Substitutions in a minibinder against a peptidase M41 domain-containing protein from Amycolatopsis

Target sequence: MAKYTDEEAATLALAAHEVGHAMVCREYGLKVLGVWIRSDAGQMDHADPDMTNQAQVDGALAVFFGGLEAGAMWAQRNVGMWRGEAMRWSKKCSESDLGHYAKLRRQGSLSQAKHQDMARRVIRGNWGRIDRLAKKLAADGQLSGRHFT

Starting binder sequence: MDEALKKFDELYEELLKKVKDPKARKKMKKIYEFYRPEILKFRADSEELIKKGANEEEAKKEYEEFKKDSYTEFVEEMARHFGFDAEEILKKQ

The predicted pose of the binder on its target:
Amino acid sequence: MAKYTDEEAATLALAAHEVGHAMVCREYGLKVLGVWIRSDAGQMDHADPDMTNQAQVDGALAVFFGGLEAGAMWAQRNVGMWRGEAMRWSKKCSESDLGHYAKLRRQGSLSQAKHQDMARRVIRGNWGRIDRLAKKLAADGQLSGRHFT
Amino acid sequence: MDEALKKFDELYEELLKKVKDPKARKKMKKIYEFYRPEILKFRADSEELIKKGANEEEAKKEYEEFKKDSYTEFVEEMARHFGFDAEEILKKQ
């Protein structure tokens, strides 16, 4: 029944969260500079959007939901949570992302619901790759941006 | 009368009739009540964007896409948690 220990699950979910950000970057043409995790913290860095390219600007805003959506999908697939439960669970480690989104959302041309849906579609459409890369990130501690081209 | 939202509500009622276990029925309701308000919120957000000058045809297209995505995900949740055949349900669209 328990596929992972609590510690393994926390690390894999964190890894999926960061890979989720990076995969949304890939979809919208934002160069991923790298992805890192340590025991209880993760980070994904990307190049700034071209502010004259509205699709990139809205993509960059959607990136803030990439971790939330990937963490929720991870919980759905590995813990058996339904989406509402999974979203509540994933939100706990996504508060910083949502805070940054709120500060920058005026740059966008779309609603918050649409920005989140953009991320949701990327996560659903790429889950196999996200799952594989999350395991690699958890094992290696980092991924170069070449995984997201 | 939003046609896709009507289809969503009718599907929920149809599936609920097939499930007797009160605990399962309550979970089905929780899932339905998660997705339905999100669709309504998206519609309200789209209407607000149009008032601010957004292209109406594009906003309506995005809303229709969001409804389709939400409907599909709802069906997949029903399949995953209650054993319905997602492909059979989605084929009837």

All structures and outcomes here come from computer prediction, and none has been confirmed by experiment.

Round 1. With threonine in place of Glu76, in helix 3 of the binder, the design ranks about the same, and the starting design remains the running best. The glutamate forms a salt bridge with the target's Arg124, whereas the short, neutral threonine makes no lasting contact. The binder's Asp69 now pairs with Arg124, which may make up for the loss.

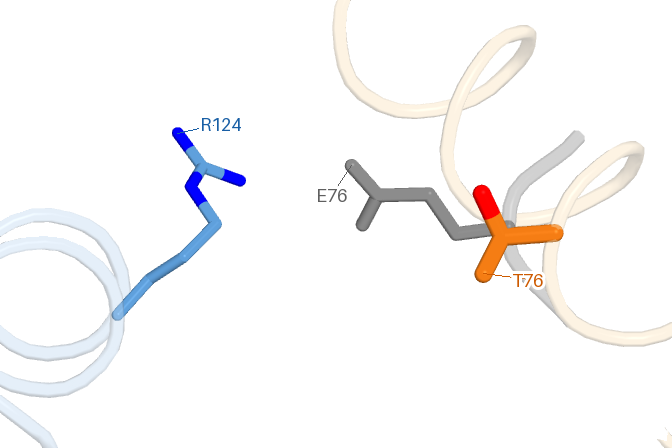
Threonine in place of Glu76 near the target's Arg124, with the old side chain gray, the new one orange and target residues blue. Each close-up shows one of several predicted models, with close polar atoms joined by dashes; a bond that most other predictions lack is treated as absent in the text.

Round 2. Methionine in place of Phe66 and arginine in place of Thr72, both in helix 3, are together disfavored by the calculation and are dropped. The phenylalanine rests against the target's Asp117, and the flexible methionine reaches Ala113 and Lys114 as well. Arginine, however, puts a positive charge beside the target's Arg124, which the threonine only grazes. Repulsion is a plausible cause, but the two substitutions cannot be judged separately.

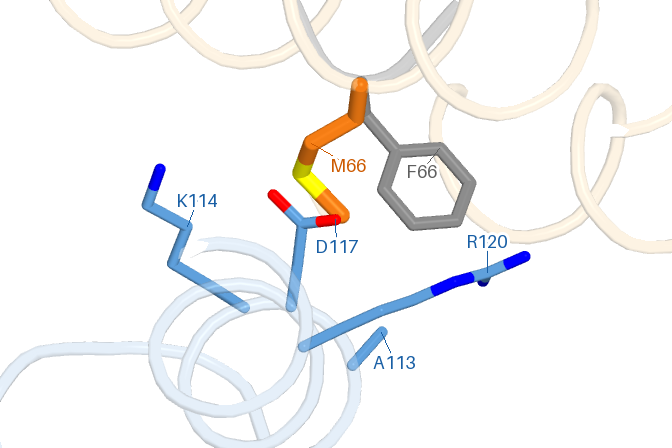
Methionine in place of Phe66, with the target's Ala113, Lys114, Asp117 and Arg120.

Round 3. Isoleucine in place of Phe34, in helix 2, makes predicted affinity fall sharply, so the running best stands. The phenylalanine lies against the target's Trp82, Arg83 and Gly84, where a loop meets a helix. With isoleucine, the binder cannot be placed reliably on the target. Both side chains are hydrophobic, which suggests that this site needs the reach and flat face of a ring.

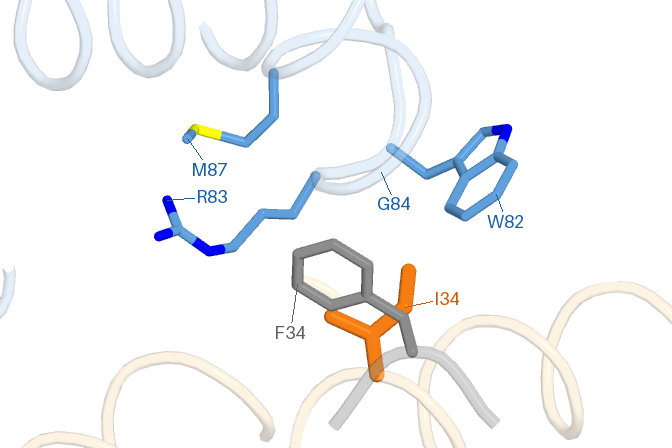
Isoleucine in place of Phe34, with the target's Trp82, Arg83, Gly84 and Met87.

Round 4. Tryptophan in place of Asp69, in helix 3, leaves the ranking essentially unchanged and is not kept. The aspartate forms a salt bridge with the target's Arg121 but also sits near the like charge of its Asp117. Tryptophan gives up both interactions and lies against the target's Arg121 and Arg124. Packing against arginines appears to be worth about as much as the aspartate's mixture of attraction and repulsion.

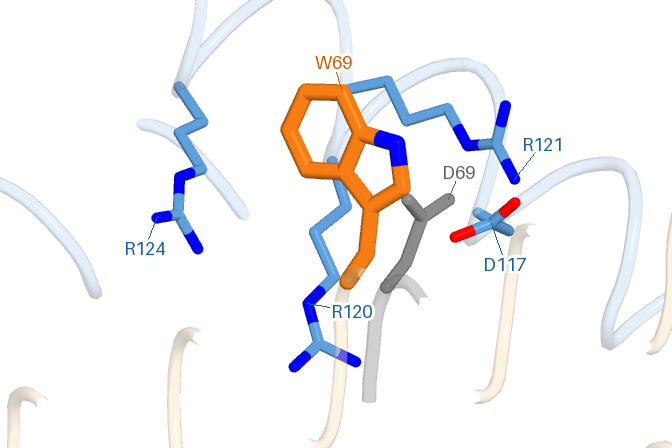
Tryptophan in place of Asp69, with the target's Asp117, Arg120, Arg121 and Arg124.

Round 5. With serine in place of Phe34, the design ranks far worse, and the running best is unchanged. The ring's packing against the target's Trp82, Arg83 and Gly84 gives way to a model with no dependable binding position. A small, polar side chain presumably leaves most of that surface uncovered.

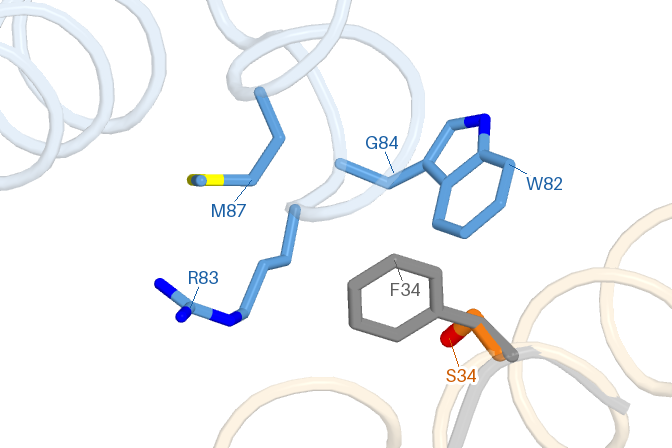
Serine in place of Phe34, with the variant laid onto the earlier design's pose beside the target's Trp82, Arg83, Gly84 and Met87.

Round 6. Aspartate in place of His81, in helix 3, lowers predicted affinity and is set aside. Histidine packs against the target's Trp82, while aspartate hardly reaches it. The binder's Glu77 moves against that tryptophan but loses its hydrogen bond to the target's Gln76. A short, charged side chain at position 81 is probably a poor partner for the broad indole ring.

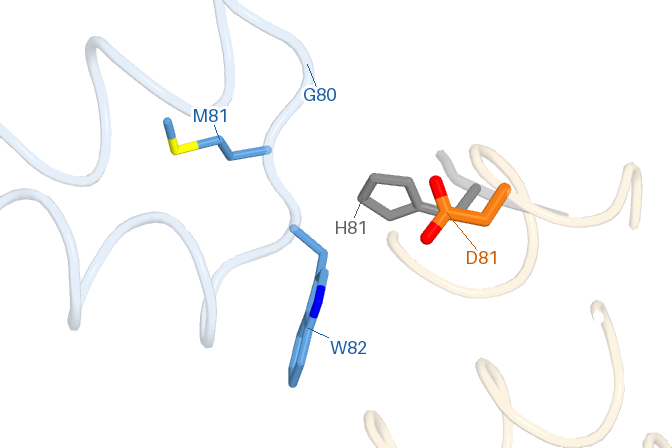
Aspartate in place of His81, with the target's Gly80, Met81 and Trp82.

Round 7. Tryptophan in place of Phe42, in helix 2, is disfavored by the calculation, so phenylalanine stays. The smaller ring contacts the target's Ala113 and Lys114, and the larger one keeps Ala113 but trades Lys114 for Asp117. Neighboring contacts shift too: the binder's Glu38 gains a salt bridge to the target's Arg120, and its Glu76 loses the one to Arg124. The extra bulk may disturb a fit that already suits phenylalanine.

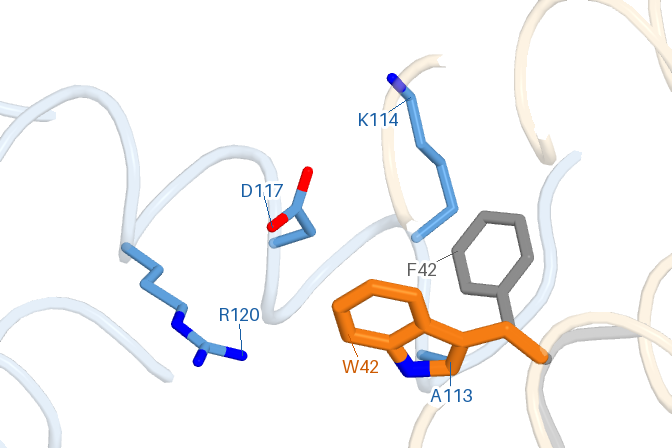
Tryptophan in place of Phe42, with the target's Ala113, Lys114, Asp117 and Arg120.

Round 8. Lysine in place of Tyr35, in helix 2, combined with methionine in place of Phe66, ranks worse, and neither is carried forward. In the running best, the tyrosine packs against the target's Arg83 and the phenylalanine against its Asp117. The variant sits differently on the target, with lysine hydrogen bonded to the backbone of Gly125 and methionine just brushing Arg124. Removing two rings may loosen the original arrangement, though the share of each is unknown.

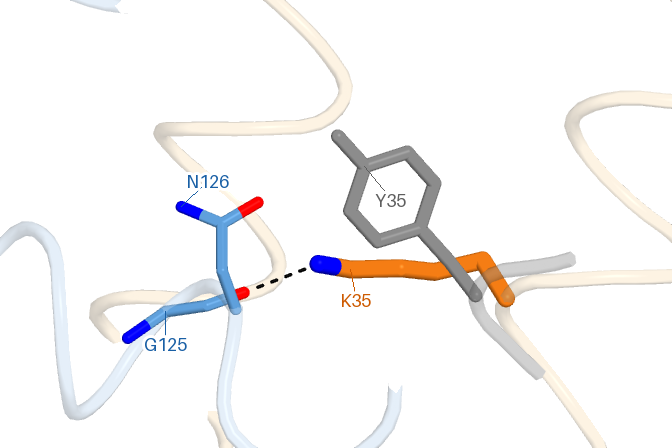
Lysine in place of Tyr35, with the old binder laid onto the new pose beside the target's Gly125 and Asn126.

Round 9. When the binder carries asparagine in place of Phe34 and valine in place of Leu49, both in helix 2, predicted affinity falls steeply and the pair is discarded. Leucine contacts the target's Leu110 and Ser111, at the other end of the interface from the Trp82 patch that phenylalanine covers. The variant yields no trustworthy arrangement from which to read new contacts. Rounds 3 and 5 suggest that losing the ring could be enough, so little can be concluded about valine.

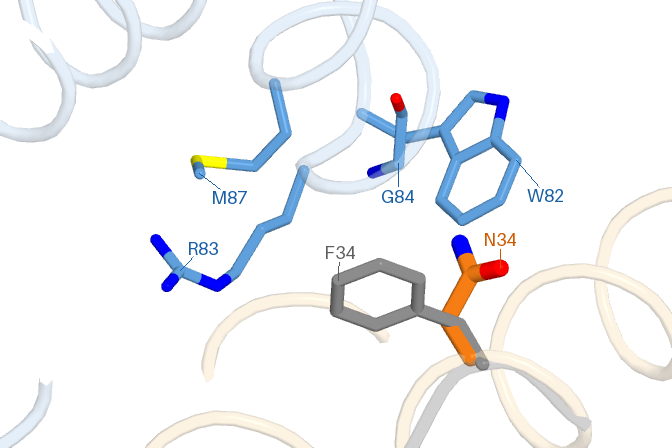
Asparagine in place of Phe34, with the variant laid onto the earlier design's pose beside the target's Trp82, Arg83, Gly84 and Met87.

Round 10. With tyrosine in place of Phe34, the design ranks better and becomes the running best. Tyrosine packs against the same target residues as phenylalanine: Trp82, Arg83 and Gly84. It preserves the ring that isoleucine, serine and asparagine lack, and adds a hydroxyl that could suit the polar surroundings of an arginine. The unchanged contacts do not themselves explain the gain.

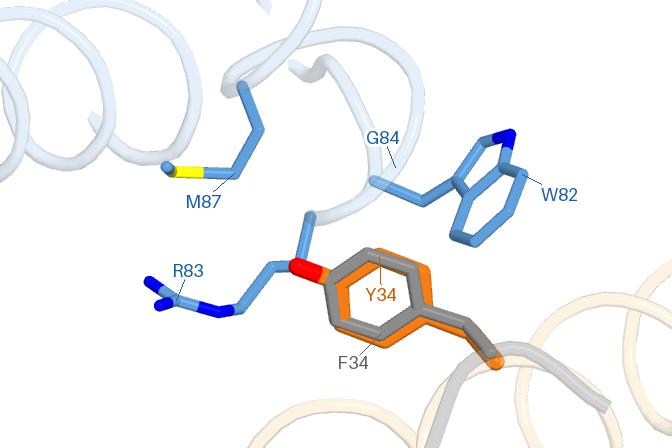
Tyrosine in place of Phe34, with the target's Trp82, Arg83, Gly84 and Met87.

Round 11. Serine in place of Glu77, in helix 3, is strongly disfavored by the calculation and is not kept. In the running best, the glutamate hydrogen bonds to the target's Gln76 and to the backbone of its Arg83. With serine, the binder's placement becomes uncertain. Serine is uncharged and may be too short to make these bonds, which points to the carboxylate as an anchor.

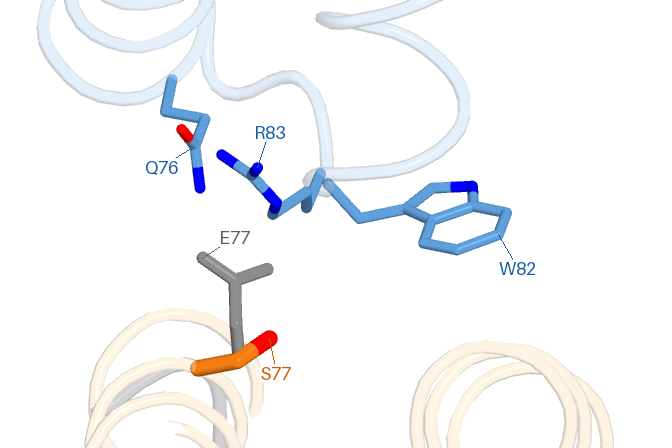
Serine in place of Glu77, with the variant laid onto the earlier design's pose beside the target's Gln76, Trp82 and Arg83.

Round 12. Phenylalanine in place of Glu62, in helix 3, makes no clear difference to predicted affinity, and the running best holds. Glutamate lies against the target's Lys114, which the ring only skims. Elsewhere, the binder's Glu65 loses a salt bridge to that lysine, while its Glu38 gains one to Arg120 and its Tyr34 hydrogen bonds to Arg83. These shifts may cancel, or position 62 may simply contribute little.

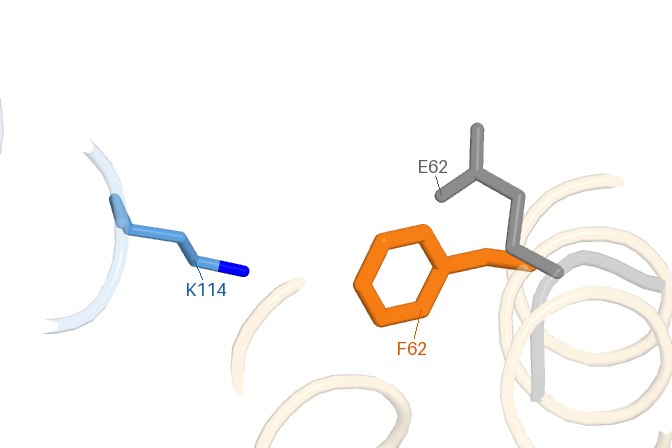
Phenylalanine in place of Glu62, with the old binder laid onto the new pose beside the target's Lys114.

Round 13. Aspartate in place of Glu77 is favored by the calculation and joins Tyr34 in the running best. Shorter by one methylene group, it keeps the hydrogen bond to the backbone of the target's Arg83, gives up the one to Gln76 and packs against Trp82. The binder's Glu73 also gains a salt bridge to the target's Arg124. Taken with the serine result, this suggests that a carboxylate reaching the backbone matters more than the link to Gln76.

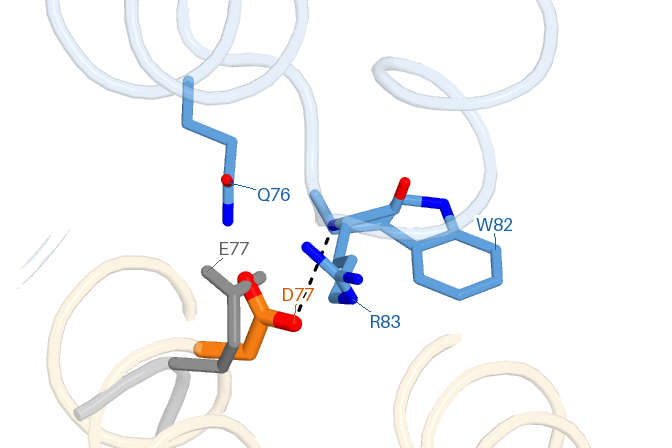
Aspartate in place of Glu77, with the target's Gln76, Trp82 and Arg83.

Round 14. With asparagine in place of Asp69 and glutamine in place of His81, predicted affinity rises, and both enter the running best. Asparagine removes the like charge near the target's Asp117, but it gives up the salt bridge to Arg121 and now scarcely meets that residue. Glutamine keeps the histidine's packing against the target's Trp82 and adds a hydrogen bond to the backbone of Gly80, a reach that aspartate lacks in round 6. Relieved repulsion and the new bond could each help, and neither substitution is tested alone.

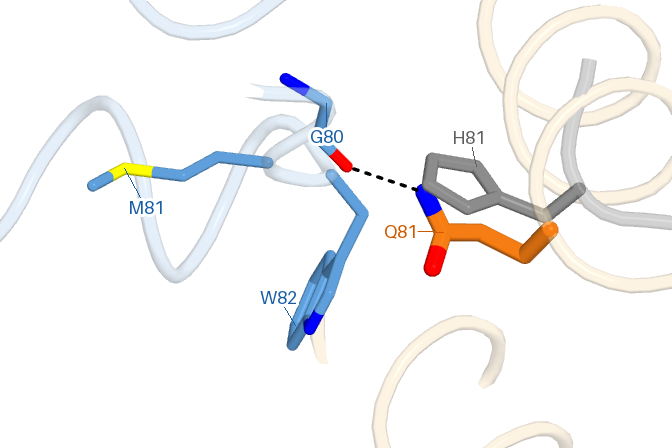
Glutamine in place of His81, with the target's Gly80, Met81 and Trp82.

Round 15. Glutamate in place of Lys30, in helix 2, together with aspartate in place of Glu62, ranks level with the running best and is not adopted. The lysine has only a glancing contact with the target's Trp82, whereas glutamate packs against it and forms a salt bridge with Arg88. At position 62, the shorter aspartate keeps the salt bridge to the target's Lys114 but loses the one that glutamate now makes to Arg121. Gains and losses may offset each other.

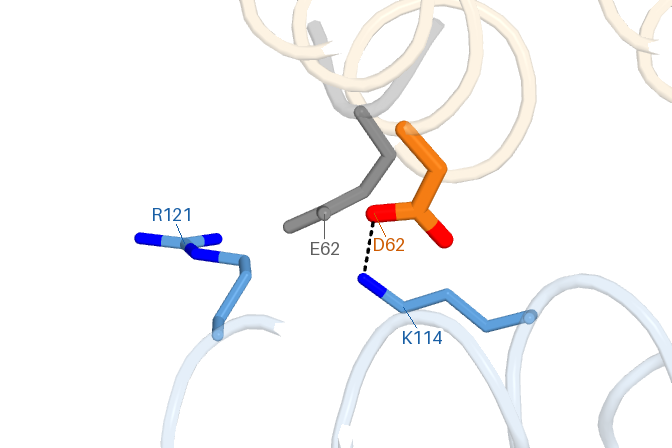
Aspartate in place of Glu62, with the target's Lys114 and Arg121.

The best design overall is that of round 14, which carries Tyr34, Asn69, Asp77 and Gln81. It ranks far better than the starting design, and its interface is predicted with confidence.

Final binder sequence: MDEALKKFDELYEELLKKVKDPKARKKMKKIYEYYRPEILKFRADSEELIKKGANEEEAKKEYEEFKKNSYTEFVEDMARQFGFDAEEILKKQ

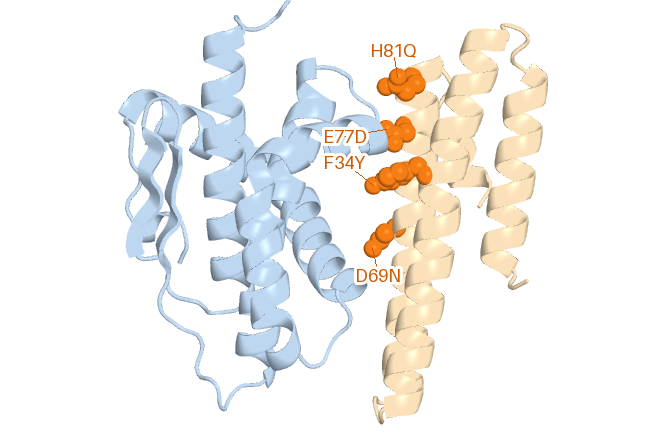
The whole final complex, with the target pale blue, the binder pale orange and the side chains that differ from the start as orange spheres.

The predictions favor, above all, a close fit around the target's Trp82, Arg83 and Gly84. Binder position 34 calls for an aromatic ring, preferably tyrosine, which also hydrogen bonds to Arg83 in the final model. Position 77 calls for a carboxylate that meets the backbone of Arg83, with aspartate preferred. Glutamine at 81, favored together with asparagine at 69, touches both Trp82 and the backbone of Gly80. The binder's Ile31 and Tyr35 complete this patch.

Farther along, the binder's Phe42, Phe66 and Leu49 pack against the target's stretch from Leu110 to Asp117. Glutamates at binder positions 38, 62, 65, 73 and 76 complement the target's Lys114, Arg120, Arg121 and Arg124, although positions 62 and 76 each tolerate a neutral replacement.

The predictions argue most strongly against losing the ring at 34 or placing serine at 77, and also against aspartate at 81 and tryptophan at 42. Methionine at 66, arginine at 72, lysine at 35 and valine at 49 appear only in disfavored pairs, so the case against each is less certain.